Nanobody mutations against a bacterial cobalamin adenosyltransferase

A tryptophan, the only one in the target chain, is the most distinctive residue of the site considered here. It lies in a loop, and the site also takes in other loops and parts of helices, with several acidic side chains, glutamines and glycines. The target is a bacterial cobalamin adenosyltransferase, and the binder is a nanobody (VHH) whose variable loops are called CDR1, CDR2 and CDR3.

Target sequence: MGGGGVLRVANLTQECSMVRLEDARPLIAAAEKKAQELGQPMNIAVADEGGNLVAHVRMDGAWLGSIDISIKKAFTSRAFDITTQELAKNAQPGGQFYGIHASNDGRVMIFAGGIPLKKNGKVVGAVGVSEGSGDQNHADATAGASAF

Starting nanobody: EVQLVESGGGLVQPGGSLRLSCAASGFEFSDYTMSWVRQAPGKGLEWVATIYSGGGRIYYVDSVKGRFTISRDNAKKSLYLQMNSLRAEDTAVYYCARRRAGNFRPGGTGTYSHRGQGTLVTVSS

In silico complex, binder last:
Amino acid sequence: MGGGGVLRVANLTQECSMVRLEDARPLIAAAEKKAQELGQPMNIAVADEGGNLVAHVRMDGAWLGSIDISIKKAFTSRAFDITTQELAKNAQPGGQFYGIHASNDGRVMIFAGGIPLKKNGKVVGAVGVSEGSGDQNHADATAGASAF
Amino acid sequence: EVQLVESGGGLVQPGGSLRLSCAASGFEFSDYTMSWVRQAPGKGLEWVATIYSGGGRIYYVDSVKGRFTISRDNAKKSLYLQMNSLRAEDTAVYYCARRRAGNFRPGGTGTYSHRGQGTLVTVSS
Repeated sequence: MGGGGVLRVANLTQECSMVRLEDARPLIAAAEKKAQELGQPMNIAVADEGGNLVAHVRMDGAWLGSIDISIKKAFTSRAFDITTQELAKNAQPGGQFYGIHASNDGRVMIFAGGIPLKKNGKVVGAVGVSEGSGDQNHADATAGASAF
Repeated sequence: EVQLVESGGGLVQPGGSLRLSCAASGFEFSDYTMSWVRQAPGKGLEWVATIYSGGGRIYYVDSVKGRFTISRDNAKKSLYLQMNSLRAEDTAVYYCARRRAGNFRPGGTGTYSHRGQGTLVTVSS
């Protein structure tokens, strides 16, 4: 029976401030459950503190194109430490951030579905959801983030 | 507390038209994918049409394409089915239903979390 399960203690403090796969799994499960309730298959992505993809799920029937969009929503939300819904408010034509969607090699998404993940008041990652209406994507991402 | 109430059924001659309505309450209607399903006498449930929450994605069973139009009004929390060029085989009880997502393709057969009591449509000479 060995002590293999305790070997992660040595880097616990650094890894506890990062979104790891074991953190992403229950988050994604909660978002999948919400998407099922809404009747809307989704793409759900989780990114870490560096904005790097940790996990992604494409529910059956979700669009191929929303894979990339969900990943980029997670990146966006972490890169600016706000929801993509909030960023979108100032990124419309006439707003002071209009054009922001062309930055970062086109990775900035200016529509709902991205939400930062916080631990102890600090943003440590993000979730991105795409497929449905803006309200559905935000609601689904919120369900996932609430499970973090 | 989820309630779905269908109306607009009746007796109509072949080639005629009917418009079904469904009033929804007890949930945030605009967040949910909705369907019409029907049950002909002595038969199982048959999927008819699905409309996603934004109203832009719409799917029909092949036997009704070009004749039926599903629509929704999220502000009025209402789902509609305009049925034109009705045929005897369209005779059924029609149900408004909340569609679940999961392990099935969009626009196909699925499971439903809630449905109404139904409204009878009879197409006969």

All structures and all effects of mutations described here are computed, not measured. Residues are numbered sequentially along each chain, not by an antibody scheme. Every mutation is in the binder, and each mutant is built on the best design so far and compared with it. At first this is the starting nanobody, which the calculation cannot place reliably on the target.

1. Problem: What follows from R57->L + R100->K, in CDR2 and CDR3? Solution: The modelled interface deteriorates. Leucine removes a positive charge, while lysine keeps one but gives up arginine's flat, hydrogen-bonding tip. Neither the start nor the mutant has a dependable placement, so contacts cannot explain the result, and the two effects cannot be separated.

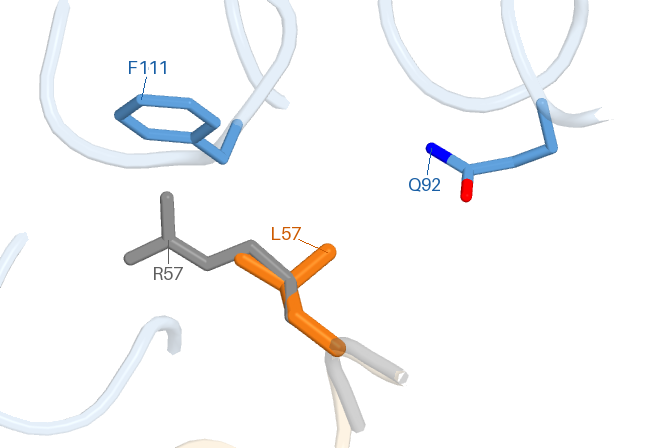
R57->L near target Q92 and F111, with the old binder laid onto the new pose, the old side chain in gray, the new one in orange and target residues in blue. Each close-up shows one of several predicted models, with close polar atoms joined by dashes; a bond that most other predictions lack is treated as absent in the text.

2. Problem: How does D31->S in CDR1 fare? Solution: It is disfavored by the calculation. A short acidic side chain becomes a small neutral one, and the binder's position is uncertain both before and after. Simply removing the negative charge here does not appear to help.

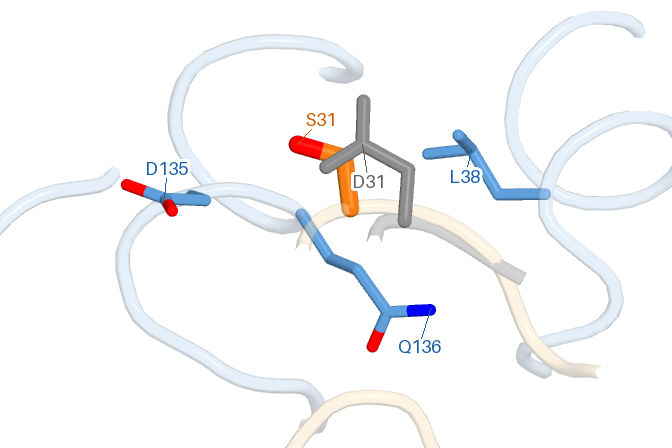
D31->S, shown with target L38, D135 and Q136.

3. Problem: What does R57->S do on its own? Solution: This mutation is predicted to be deleterious. CDR2 trades a long, positively charged side chain for a short hydroxyl-bearing one. Arginine's reach or charge may matter, but with no trustworthy model of either complex, no particular contact can be blamed.

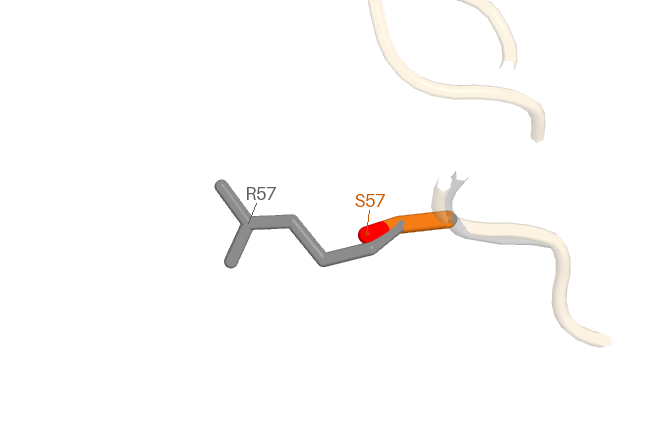
R57->S, with the old binder overlaid on the new pose and no target residue near enough to draw.

4. Problem: What is the effect of T33->V + R99->T, in CDR1 and CDR3? Solution: The calculation disfavors the pair. Valine keeps threonine's branched shape but has a methyl in place of the hydroxyl, while position 99 becomes shorter and uncharged. The binding mode remains unresolved, and either mutation or both could be responsible.

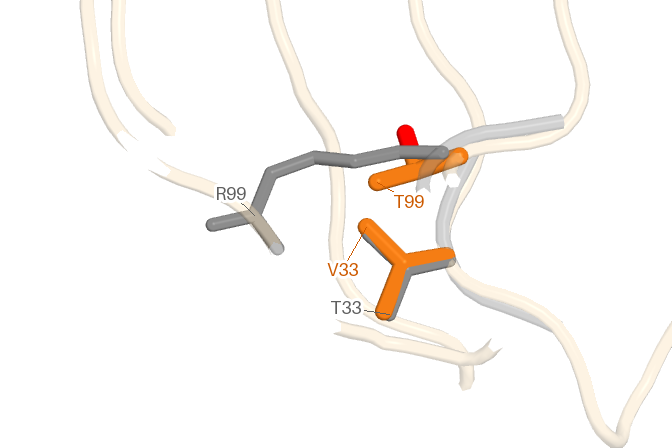
T33->V + R99->T, with the old binder superimposed on the new pose and no target residue within drawing range.

5. Problem: How does the design respond to Y32->K in CDR1? Solution: Its modelled interface deteriorates. An aromatic ring gives way to a flexible chain with a charged end. Rings offer a broad surface for packing, but neither design is placed firmly enough to show whether that is what is lost.

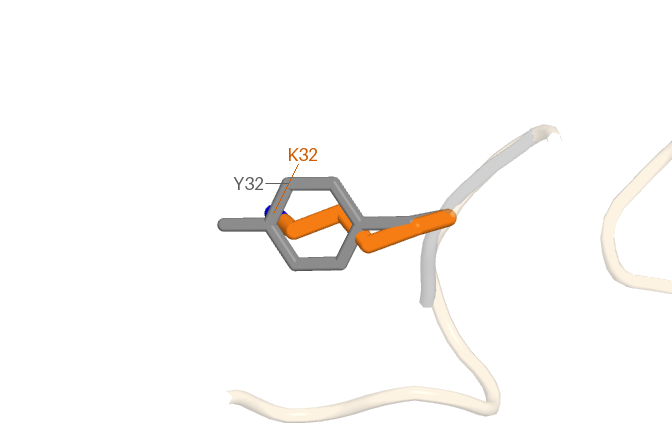
Y32->K, with the old binder laid onto the new pose and no target residue close enough to appear.

6. Problem: What happens with R57->S + A101->G, in CDR2 and CDR3? Solution: The combination is predicted to be deleterious. Glycine removes a methyl group and allows the backbone more freedom, and it does not rescue the serine, which is already disfavored alone. There are no reliable contacts to compare.

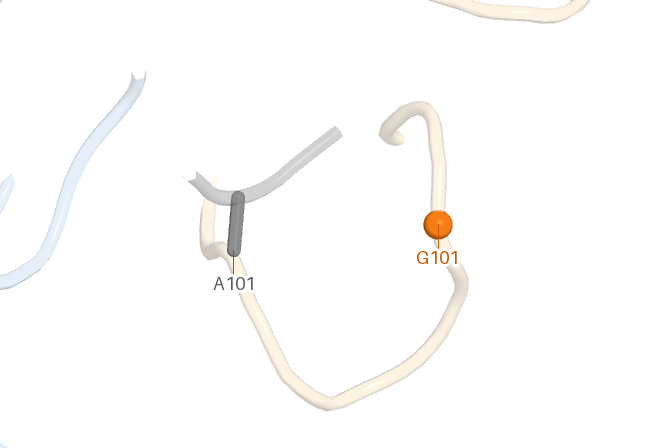
A101->G from this pair, with the old binder overlaid on the new pose and no target residue near enough to show.

7. Problem: Where does Y32->F + S53->N, in CDR1 and CDR2, leave the design? Solution: It is disfavored relative to the start. Position 32 keeps its ring but loses its hydroxyl, and position 53 exchanges a hydroxyl for a larger amide. The arrangement of the complex is still doubtful, and the cost cannot be assigned to one mutation.

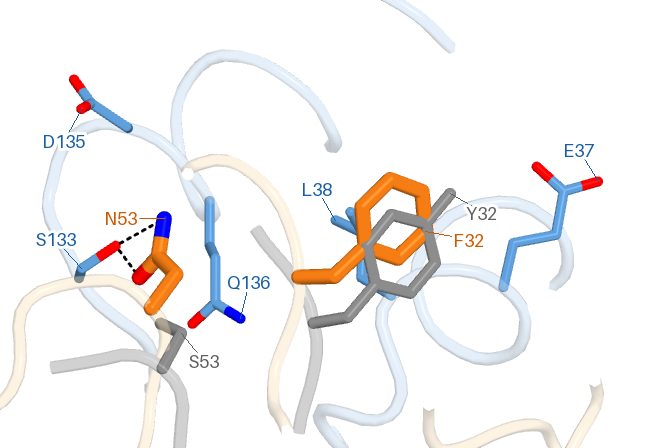
Y32->F + S53->N, shown with target E37, L38, S133, D135 and Q136.

8. Problem: What comes of R99->H in CDR3? Solution: The prediction is that it is deleterious. Histidine replaces arginine's long, charged side chain with a compact, mostly neutral ring. The binder still finds no convincing position, which leaves the structural cause open.

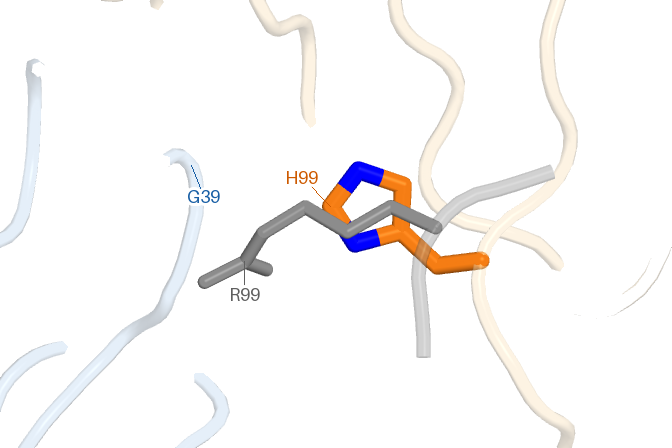
R99->H near target G39, with the old binder superimposed on the new pose.

9. Problem: How does Y32->M in CDR1 compare with the best design so far? Solution: The modelled interface deteriorates. Methionine is hydrophobic and flexible, with neither a ring nor a hydroxyl. Since lysine is also disfavored, tyrosine seems to suit this position better than a flexible chain does, although no dependable contacts show why.

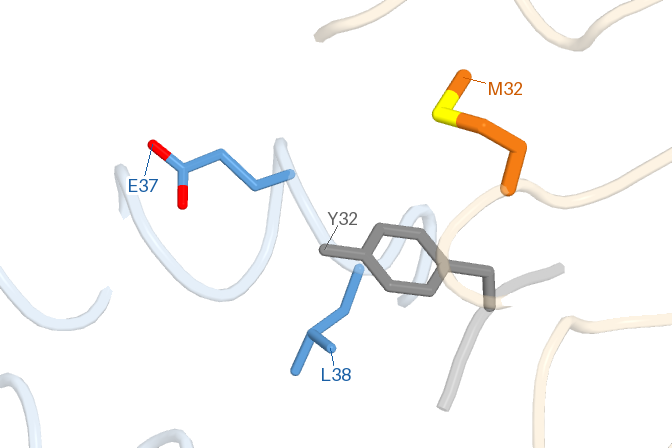
Y32->M, shown with target E37 and L38.

10. Problem: What results from Y32->M + R57->Y? Solution: This mutant is disfavored by the calculation. An aromatic ring in place of the CDR2 arginine does not make up for the methionine in CDR1. Placement on the target remains uncertain, and the tyrosine's own effect is not isolated.

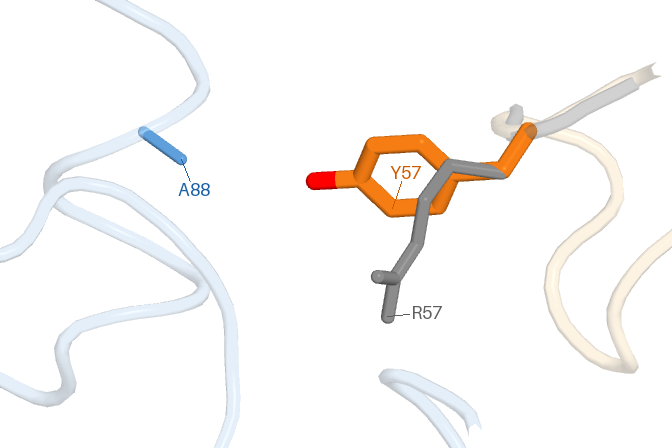
R57->Y near target A88, with the old binder laid onto the new pose.

11. Problem: What does A101->G in CDR3 do by itself? Solution: It is predicted to be deleterious. Losing the side chain may loosen the loop or remove some packing surface. Both ideas rest on general chemistry, because neither complex is modelled with confidence. The start remains the best design so far.

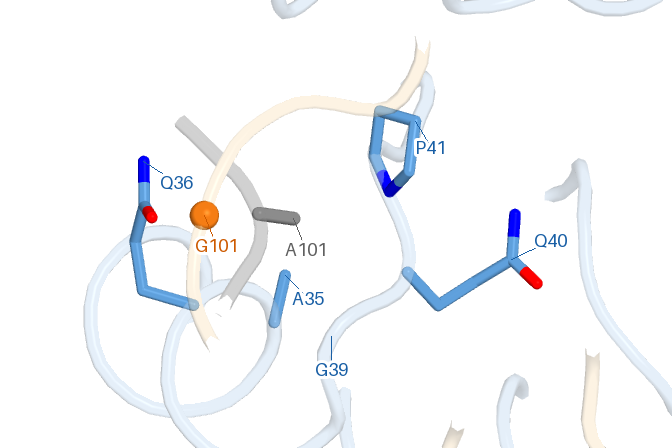
A101->G, shown with target A35, Q36, G39, Q40 and P41.

12. Problem: How does D31->L in CDR1 fare? Solution: The modelled interface improves greatly. With aspartate the binder has no reliable placement, whereas binder L31 rests against target D135 and Q136, both in a helix, and its backbone hydrogen-bonds to Q136. An aspartate here would plausibly be repelled by target D135. Yet serine also removes that charge and is disfavored, so the gain probably depends on leucine's larger nonpolar surface as well. D31->L is carried forward.

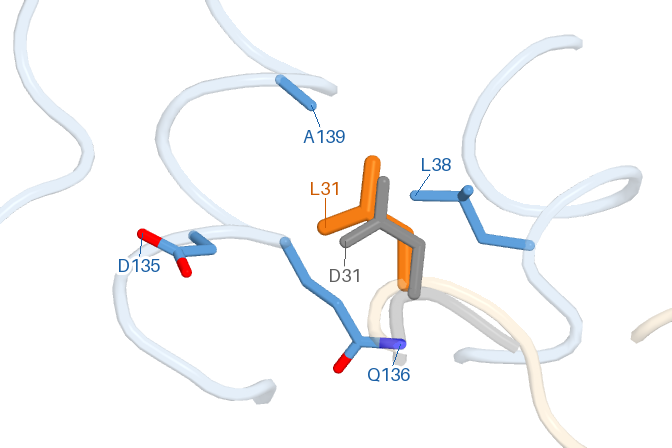
D31->L, shown with target L38, D135, Q136 and A139.

13. Problem: What is the effect of G56->D + R99->Y, in CDR2 and CDR3? Solution: The calculation favors the pair. Binder R99 only grazes target Q36, E37, L38 and G39, while Y99 packs against G39. Glycine leaves its backbone exposed, which can suit a flat ring. Binder R57 also gains a hydrogen bond to the backbone of target E131. Position 56 makes no lasting contact with the target as either glycine or aspartate, but it could influence the neighboring R57, so the tyrosine cannot take sole credit. Both mutations are kept.

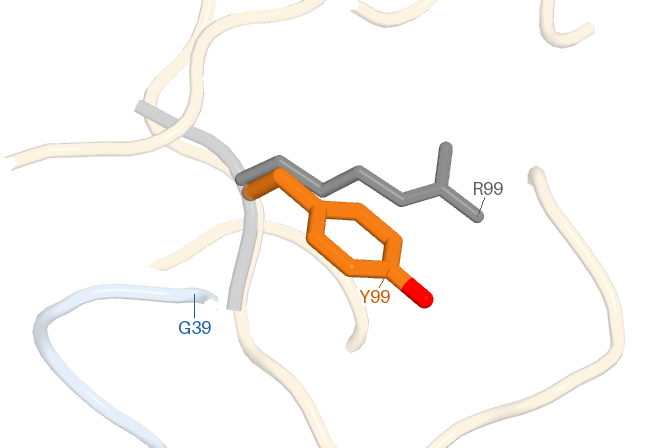
R99->Y, shown with target G39.

14. Problem: What follows from Y99->D in CDR3? Solution: The modelled interface deteriorates. The ring's packing against target G39 gives way to glancing contact with target Q36, L38 and G39. The loss spreads along the loop: binder A101 gives up its backbone-to-backbone hydrogen bond with target Q36 and its packing against target G39 and P41. A short acidic side chain probably cannot cover the glycine or support CDR3 as tyrosine does. Y99 stays.

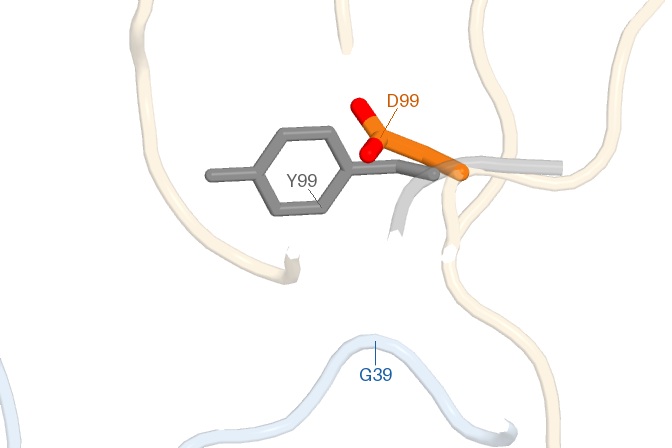
Y99->D, shown with target G39.

15. Problem: How does the design respond to T33->S + R57->L, in CDR1 and CDR2? Solution: The pair is predicted to be strongly deleterious. Binder S33 preserves what threonine does, making a backbone-to-backbone hydrogen bond with target L38, hydrogen-bonding to the backbone of target G39 and packing against that glycine. Binder R57 lies against target W63, forms a salt bridge with target E131 and hydrogen-bonds to its backbone, whereas L57 makes no persistent contact. Binder F104 also loses its packing against target G61. The contacts point to arginine's removal as the likelier cause, since leucine has neither its reach nor its charge, but this mutant does not separate the two mutations. Neither is kept.

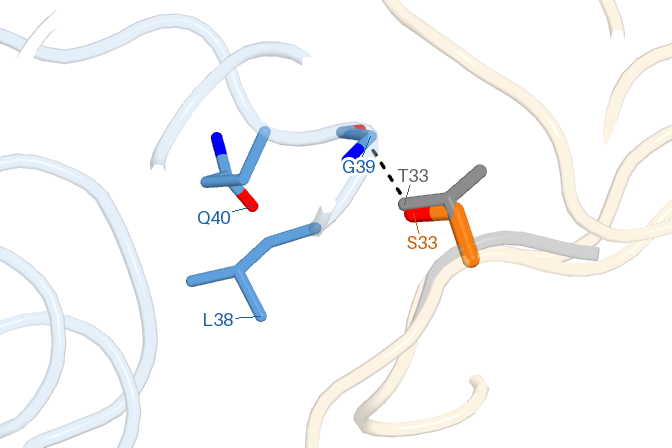
T33->S, shown with target L38, G39 and Q40.

16. Problem: What comes of A101->H in CDR3? Solution: It is predicted to be beneficial. Histidine retains alanine's backbone-to-backbone hydrogen bond with target Q36 and its packing against target G39 and P41. It adds packing against Q36 and a hydrogen bond to the backbone of target D60. With glycine disfavored here in the starting design, the position seems to reward a side chain that fills more space and can reach a polar partner. The mutation is kept.

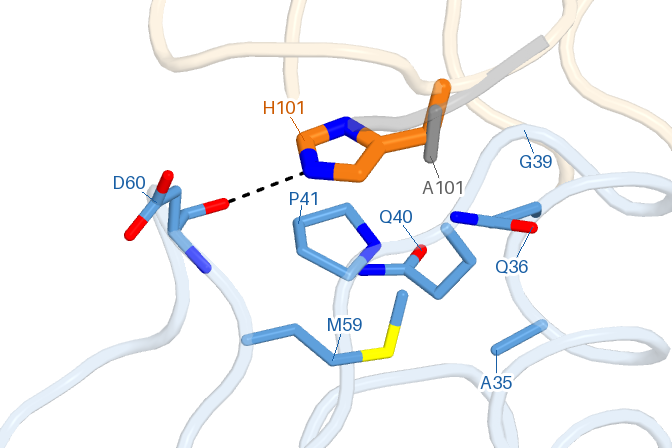
A101->H, shown with target A35, Q36, G39, Q40, P41, M59 and D60.

The best design overall is mutant 16, which carries D31->L + G56->D + R99->Y + A101->H. The calculation favors it over the start by a wide margin and predicts its interface with confidence.

Final nanobody: EVQLVESGGGLVQPGGSLRLSCAASGFEFSLYTMSWVRQAPGKGLEWVATIYSGGDRIYYVDSVKGRFTISRDNAKKSLYLQMNSLRAEDTAVYYCARYRHGNFRPGGTGTYSHRGQGTLVTVSS

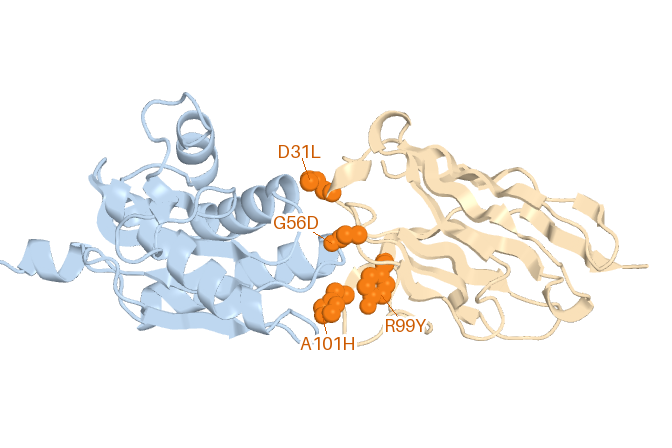
The whole final complex, with the target in pale blue, the binder in pale orange and the side chains that differ from the start as orange spheres.

The predictions favor a binder that covers the target from Q36 to P41, where a helix runs into a loop, and pairs with the backbone there. Binder T33 hydrogen-bonds to the backbone of target L38 and G39, flanked by binder Y32 against target E37 and L38 and binder Y52 against target Q40 and P41. In CDR3, a ring able to hydrogen-bond, histidine, is favored at position 101, where it links target Q36 and D60. Tyrosine is favored over aspartate at 99, against target G39, although its gain over arginine is seen only together with G56->D. Binder R100 and F104 add packing against target Q36 and D60, respectively.

Elsewhere, the predictions favor a hydrophobic leucine at binder position 31, against target D135 and Q136, with binder S53 also hydrogen-bonding to Q136. At binder position 57 they favor a long, positive arginine that reaches target W63 and E131. The choices to avoid in the binder, on these calculations, are aspartate or serine at 31, lysine or methionine at 32, aspartate or histidine at 99, and glycine at 101. Every mutant that replaces R57 is disfavored too, though only serine is tested there alone.